A glutamate on one strand of the target, a lipocalin family protein from Bacteroidales, stood out at this site: the starting nanobody's CDR2 gathered around it with both backbone and side chains. Nearby lay a stretch of sheet rich in tyrosine and aliphatic residues. All structures and binding effects described here came from computation, not measurement.

Target sequence: MENITGKWTFNEEFECGTDKGFAYLEQNGERVVGYLEYEECIEDESPFMVRQMVEGTIKGNKIYLKGVEVLSPEGEPLPNYNLDTLEGTYTHEKKIVGHSYDSEDICGVFVMSREE

Starting nanobody: QVQLQESGGGLVQAGGSLRLSCAASGRFPYILFMGWYRQAPGKEREFVATISYFGRTDYADSVKGRFTISRDNAKNTVYLQMNSLKPEDTAVYYCAAAVYVTTLDLRDESAFQYWGQGTQVTVSS

In silico complex, binder last:
Amino acid sequence: MENITGKWTFNEEFECGTDKGFAYLEQNGERVVGYLEYEECIEDESPFMVRQMVEGTIKGNKIYLKGVEVLSPEGEPLPNYNLDTLEGTYTHEKKIVGHSYDSEDICGVFVMSREE
Amino acid sequence: QVQLQESGGGLVQAGGSLRLSCAASGRFPYILFMGWYRQAPGKEREFVATISYFGRTDYADSVKGRFTISRDNAKNTVYLQMNSLKPEDTAVYYCAAAVYVTTLDLRDESAFQYWGQGTQVTVSS
Repeated sequence: MENITGKWTFNEEFECGTDKGFAYLEQNGERVVGYLEYEECIEDESPFMVRQMVEGTIKGNKIYLKGVEVLSPEGEPLPNYNLDTLEGTYTHEKKIVGHSYDSEDICGVFVMSREE
Repeated sequence: QVQLQESGGGLVQAGGSLRLSCAASGRFPYILFMGWYRQAPGKEREFVATISYFGRTDYADSVKGRFTISRDNAKNTVYLQMNSLKPEDTAVYYCAAAVYVTTLDLRDESAFQYWGQGTQVTVSS
């Protein structure tokens, strides 16, 4: 598995909506920090932008990320926004593919592709 | 929401050394990138060095080999060790921090959201 440090596209689909944007990840050994930045489109709601700071671990080709804080586009904390857990696999196509869920157990499927 | 406080500037003779420090305070989970810029009188502010959360560094060609950037994530503090100082290093040195970036071109000032007030470094010949 190659080092995953860098910028990634981020696309997620869940029952009531989608997330589209980017991720930045920095890896050092089994440790990862970074953020997801995306526009969330939920059925019957206005789209909105968030940035979710994440941290996590890598074991083999498995990547485990947990949200630690959500920020507004202006960089202000949004403490009431649900934090996500992401569990992904680094694939032979050099993508990260997996599932996400939040504290309300809303589950999604995500794909990340390298941008450099 | 992030405040940056530089220290360690001053007057030094050519060939000498100084160490700058910059402590970050405020509300943030962690700071992804920290860096140093400088502005000499009558010139544009220019990139000096950046450091990532896990310690990957980049340096301006003019300081490479003489300056070393480092950080202590437990103290949210970035340092700049400046050795073999030259009169052309005379400038106000600014600390910069990014909790997130819209660009990974960290030599571009726009990558950073937070800036210190600056500390004067004067190198006499």

Numbering runs sequentially along each chain and follows no antibody scheme. That glutamate, target Glu26, took hydrogen bonds from binder Ser52 and the backbone of Tyr53 and Phe54, and formed a salt bridge with binder Arg56. CDR1 and CDR3 covered target Tyr24, Tyr35 and Met53. Each step edited the incumbent, the best design up to that point.

## Step 1: Y30Q

Tyr30 in CDR1 lay against target Val33 and Met53 and hydrogen-bonded to the backbone of Gly34 and Val54. Glutamine in its place was predicted to be tolerated, and the starting design remained the incumbent. Gln30 only grazed target Val33 and Glu55, while binder Phe54 picked up target Val32 and binder Val101 reached target Tyr24. Those gains may have compensated, but the contacts did not clearly explain why so well connected a tyrosine was dispensable.

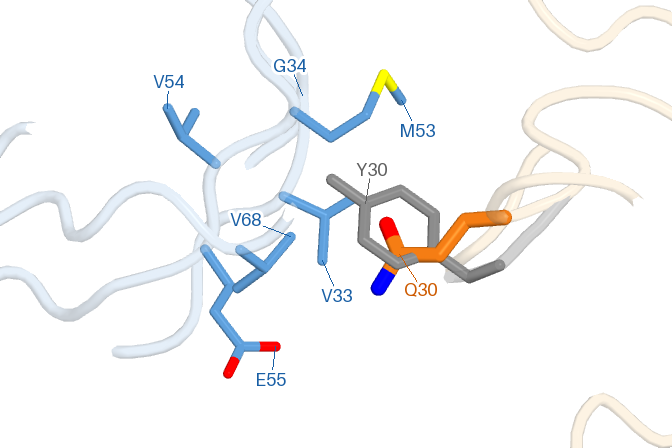
Y30Q, with the old side chain gray, the new one orange, and target residues including Val33, Met53 and Glu55 blue. Only one of the repeated predictions is pictured each time, with dashes for its possible hydrogen bonds; only those that persist from model to model count as bonds in the text.

## Step 2: L104E

This edit put a carboxylate in place of CDR3's Leu104, which rested on target Tyr24. Predicted affinity rose, and the variant became the incumbent. Glu104 made only glancing contact with target Lys7; elsewhere, binder Val101 settled against target Tyr24 and binder Phe54 against target Val32. An acid near a lysine plausibly offered some electrostatic attraction, although no salt bridge appeared in this model.

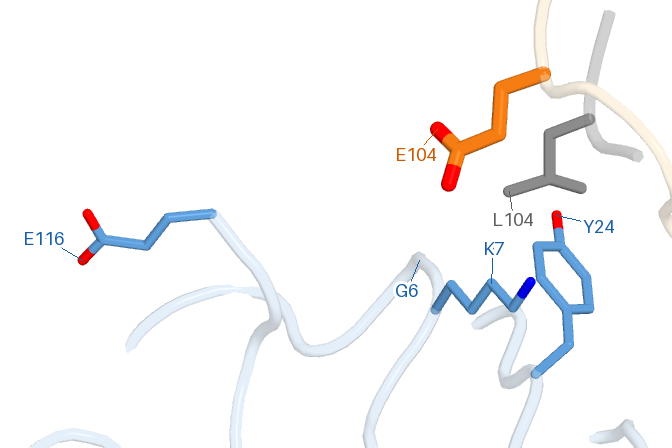
L104E beside target Lys7, Tyr24 and Glu116.

## Step 3: T102P

Thr102, a CDR3 residue with no consistent target contact, became proline. The design ranked better, and the edit was carried forward. Pro102 scarcely reached target Lys7, and binder Phe54 lost its contact with target Val32, so added packing was an unlikely explanation. Proline restricts the backbone and may have favored the loop's bound shape.

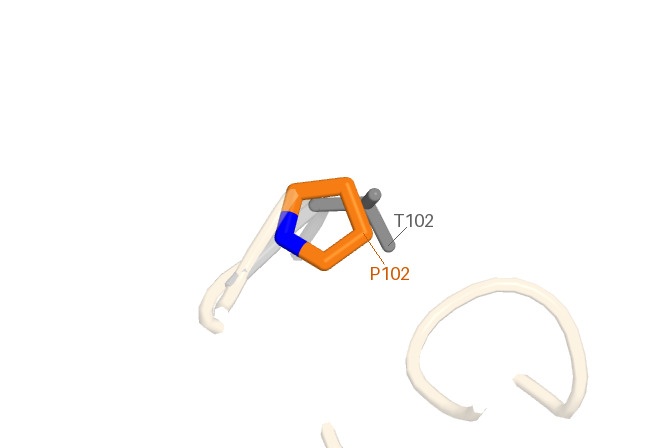
T102P, with no target residue near enough to be drawn.

## Step 4: F54N

Asparagine replaced Phe54 of CDR2, which spread across target Glu26, Gln27, Asn28, Arg31 and Val33 while its backbone bonded to Glu26. Predicted binding was far weaker, and phenylalanine stayed. Asn54 kept the backbone bond and added a hydrogen bond to target Thr5, but the ring's packing was gone. Binder Ser52 and Tyr53 also lost their bonds to Glu26, with Tyr53 now engaging target Asn28 and Arg31. The ring probably both covered this surface and held CDR2 in register around the glutamate.

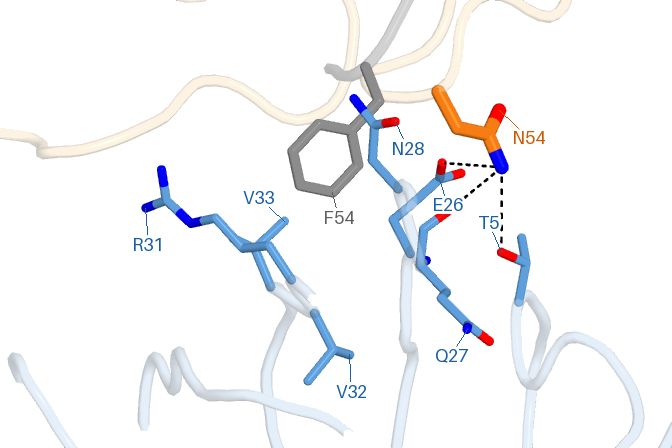
F54N among target Thr5, Glu26, Asn28, Arg31 and Val33.

## Step 5: Y53R

The neighboring CDR2 residue, Tyr53, leaned on target Val33 and bonded to Glu26 through its backbone. With arginine there, the design came out far behind in the prediction and was dropped. No reliable bound arrangement emerged, leaving no new contacts to interpret. A flexible cation may have been a poor substitute for a ring over valine, particularly near target Arg31.

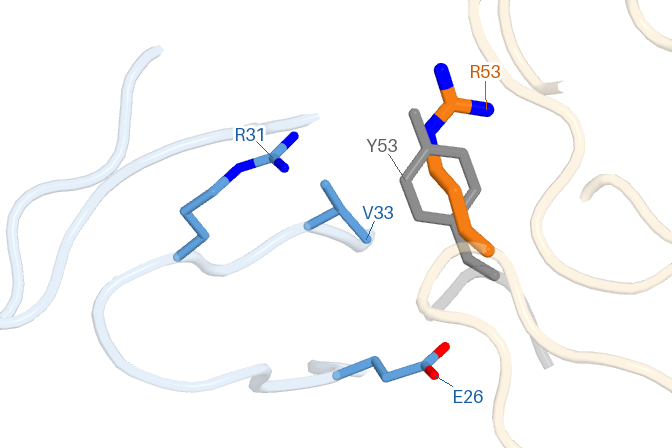
Y53R with target Glu26, Arg31 and Val33.

## Step 6: Y53P

The same Tyr53, still contacting target Val33 and Glu26, was next changed to proline. This edit was predicted to be severely damaging, so the incumbent stood. Again the binder could not be placed with confidence. Proline has neither an aromatic ring nor an amide hydrogen to donate, so it could have undone both the packing and the backbone bond.

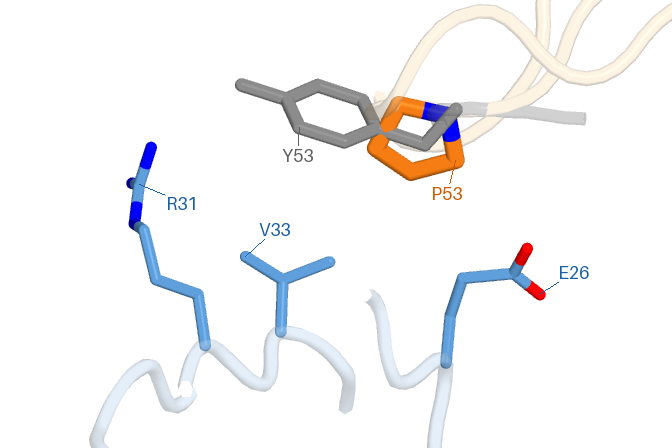
Y53P with target Glu26, Arg31 and Val33.

## Step 7: F33Y

A hydroxyl was added to Phe33 in CDR1, whose ring sat against target Tyr24. The variant ranked worse and was set aside. Tyr33 preserved the packing and even hydrogen-bonded to Tyr24, so the contacts alone did not account for the decline. Perhaps the new bond failed to repay the cost of stripping water from the hydroxyl.

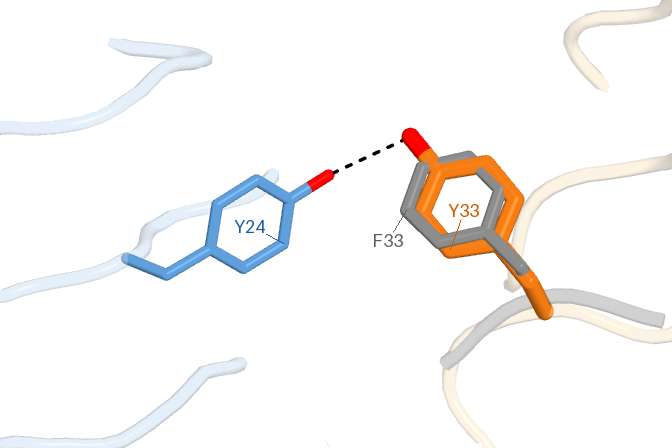
F33Y next to target Tyr24.

## Step 8: V99L

Val99 in CDR3, which only brushed target Tyr35 and Met53, was lengthened to leucine. Predicted binding was stronger, and this design took over as incumbent. Leu99 nestled against target Met53 and Leu71. Binder Tyr100 also gained Leu71, and binder Glu104 formed a salt bridge with target Lys7, though binder Val101 left target Tyr24. The extra reach seemed to let the side chain fill a hydrophobic patch that valine had fallen short of.

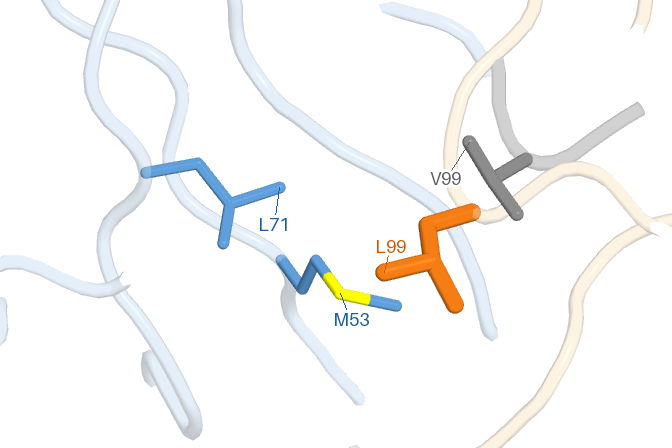
V99L beside target Met53 and Leu71.

## Step 9: Y100P

Proline was substituted for CDR3's Tyr100, which lay along target Tyr35, Arg51, Leu71 and Gly75. Predicted affinity fell sharply, and the edit was discarded. Pro100 still touched Tyr35, Arg51 and Leu71 but no longer reached Gly75. Binder Arg27 came away from target Pro77, while binder Glu104 added packing against target Lys7. These changes looked modest for such a penalty; proline likely covered less surface than an aromatic ring and may have strained the loop.

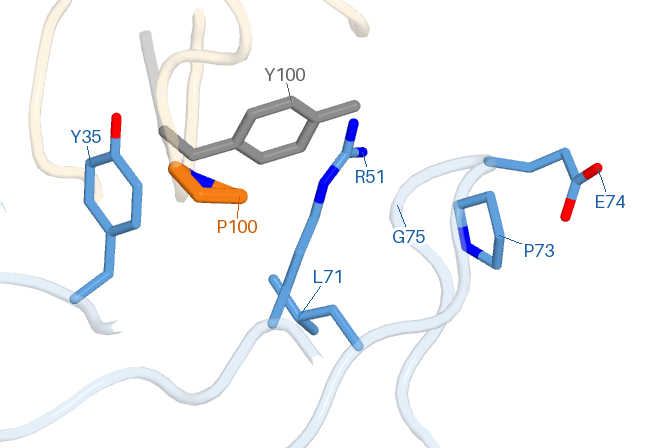
Y100P amid target Tyr35, Arg51, Leu71 and Gly75.

## Step 10: Y53F

This edit removed the hydroxyl from binder Tyr53, the CDR2 partner of target Val33 and Glu26. The ranking was essentially unchanged, and the incumbent kept its tyrosine. Phe53 reproduced both the packing and the backbone bond, and the contact between binder Arg27 and target Pro77 vanished at no evident cost. Taken with arginine and proline, this suggested that the position needed the ring and could spare the hydroxyl.

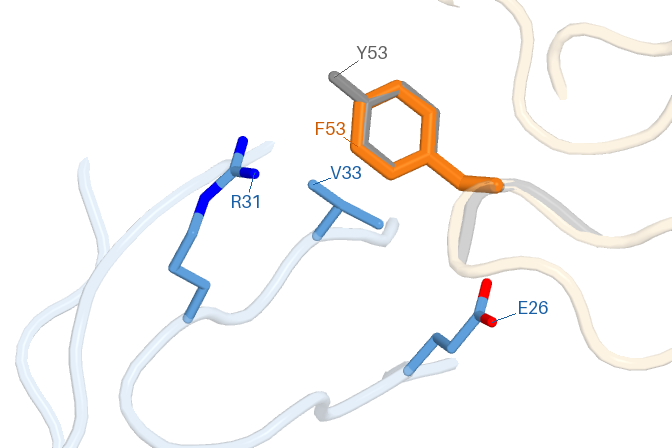
Y53F with target Glu26, Arg31 and Val33.

## Step 11: F33L

Binder Phe33, resting on target Tyr24, was exchanged for leucine. The design ranked far worse and was not kept. Leu33 found no stable contact, and the nanobody shifted on the target. Binder Pro29 lost target Val68 and Glu69, and binder Arg27 lost target Pro77, while binder Tyr30 met target Gly34 and binder Val101 met target Thr5 and Glu26. Phenylalanine appeared to help set the binding orientation, with leucine too small for the job and tyrosine an imperfect substitute.

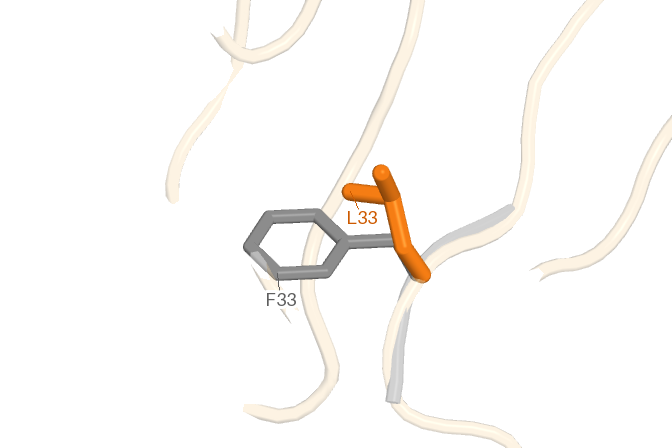
F33L, with the old binder laid onto the new pose and no target residue close enough to draw.

## Step 12: Y100F

Binder Tyr100 was trimmed to phenylalanine where it met target Tyr35, Arg51, Leu71 and Gly75. The two versions came out about level in the prediction, leaving the incumbent in place. Phe100 retained all of those partners. Set against the proline result, this pointed to the aromatic ring as the useful part of the residue.

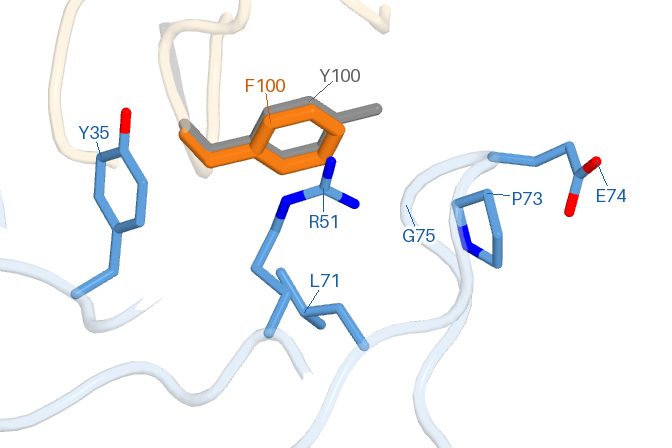
Y100F amid target Tyr35, Arg51, Leu71 and Gly75.

## Step 13: V101Y

Val101 in CDR3, which held target Tyr35 through a backbone hydrogen bond, was enlarged to tyrosine. Predicted binding became much weaker, and valine was retained. The backbone bond survived, but the new ring gained no contacts. Binder Glu104 lost its salt bridge to target Lys7, and binder Arg27 parted from target Pro77. The added bulk may have disturbed CDR3 while offering nothing in return.

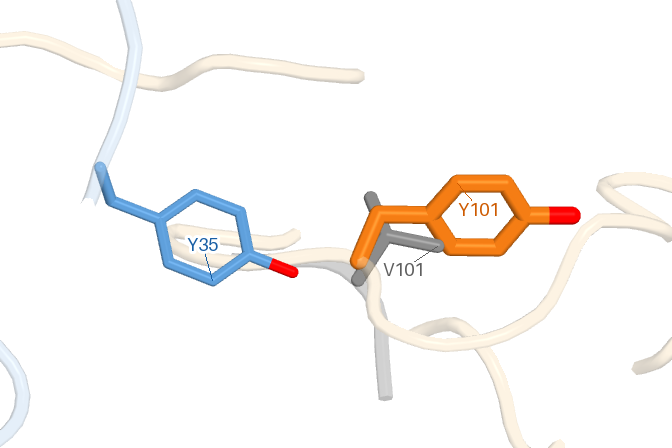
V101Y next to target Tyr35.

## Step 14: L99D

Aspartate took the place of binder Leu99, which was seated on target Met53 and Leu71. A steep fall in predicted affinity followed, and leucine stayed. Asp99 formed a salt bridge with target Arg51 but gave up the hydrophobic packing. Binder Tyr100 lost Leu71 as well, and the bridge from binder Glu104 to target Lys7 broke. The new ion pair apparently could not make up for placing a charge beside a nonpolar patch.

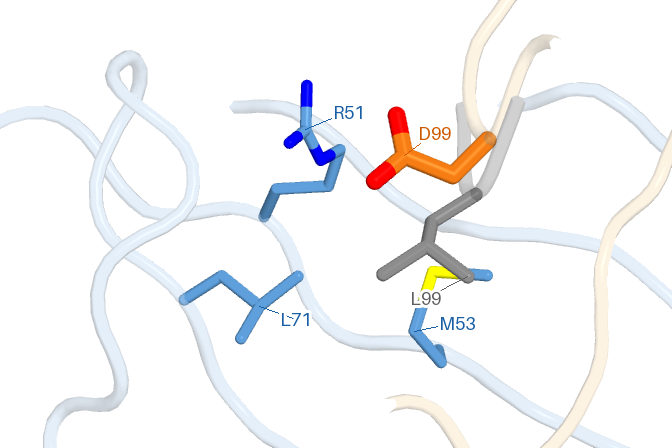
L99D with target Arg51, Met53 and Leu71.

## Step 15: D108T

Asp108 in CDR3, which had no persistent contact with the target, became threonine. The edit was predicted to be tolerated but brought no clear gain and was not adopted. Thr108 likewise found no steady partner, consistent with a position outside the interface.

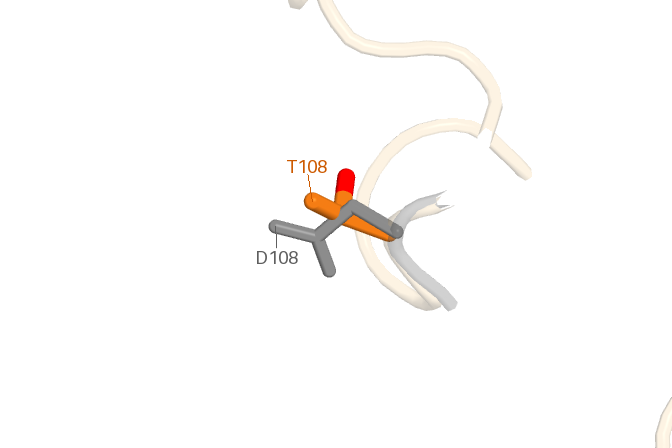
D108T, with no target residue within drawing distance.

## The final design

The best design carried V99L+T102P+L104E and ranked far better than the start, with a confidently predicted interface.

Final nanobody: QVQLQESGGGLVQAGGSLRLSCAASGRFPYILFMGWYRQAPGKEREFVATISYFGRTDYADSVKGRFTISRDNAKNTVYLQMNSLKPEDTAVYYCAAALYVPTEDLRDESAFQYWGQGTQVTVSS

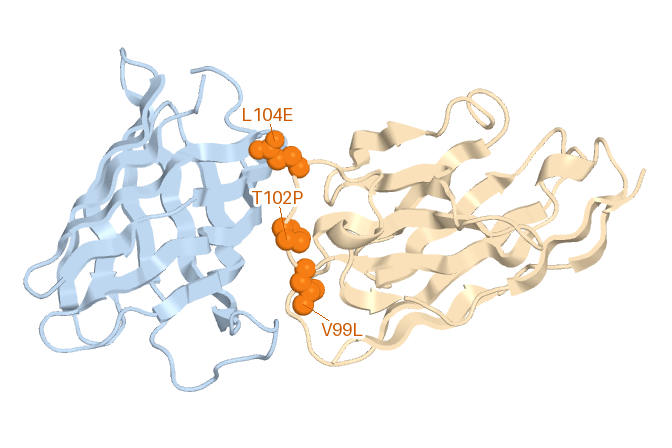
The whole final complex, with the target pale blue, the binder pale orange and the side chains that differ from the start as orange spheres.

## What this target wants

The predictions favored a CDR2 wrapped around target Glu26 through Ser52, Arg56 and the backbone of positions 53 and 54. They also favored aromatic rings at binder positions 33, 53, 54 and 100. Tyrosine and phenylalanine served about equally at 53 and 100, whereas phenylalanine was the best residue tried at 33 and 54. Binder Tyr30, despite its contacts, could give way to glutamine.

In CDR3, the preferred combination was leucine at 99 to reach target Met53 and Leu71, a compact valine at 101, proline at 102, and glutamate at 104 near target Lys7. The predictions argued against removing the key rings, adding a hydroxyl at 33, putting proline at 53 or 100, placing a bulky ring at 101, or introducing an acid at 99. Where a new hydrogen bond or salt bridge came at the expense of packing at 54 or 99, predicted binding was much weaker.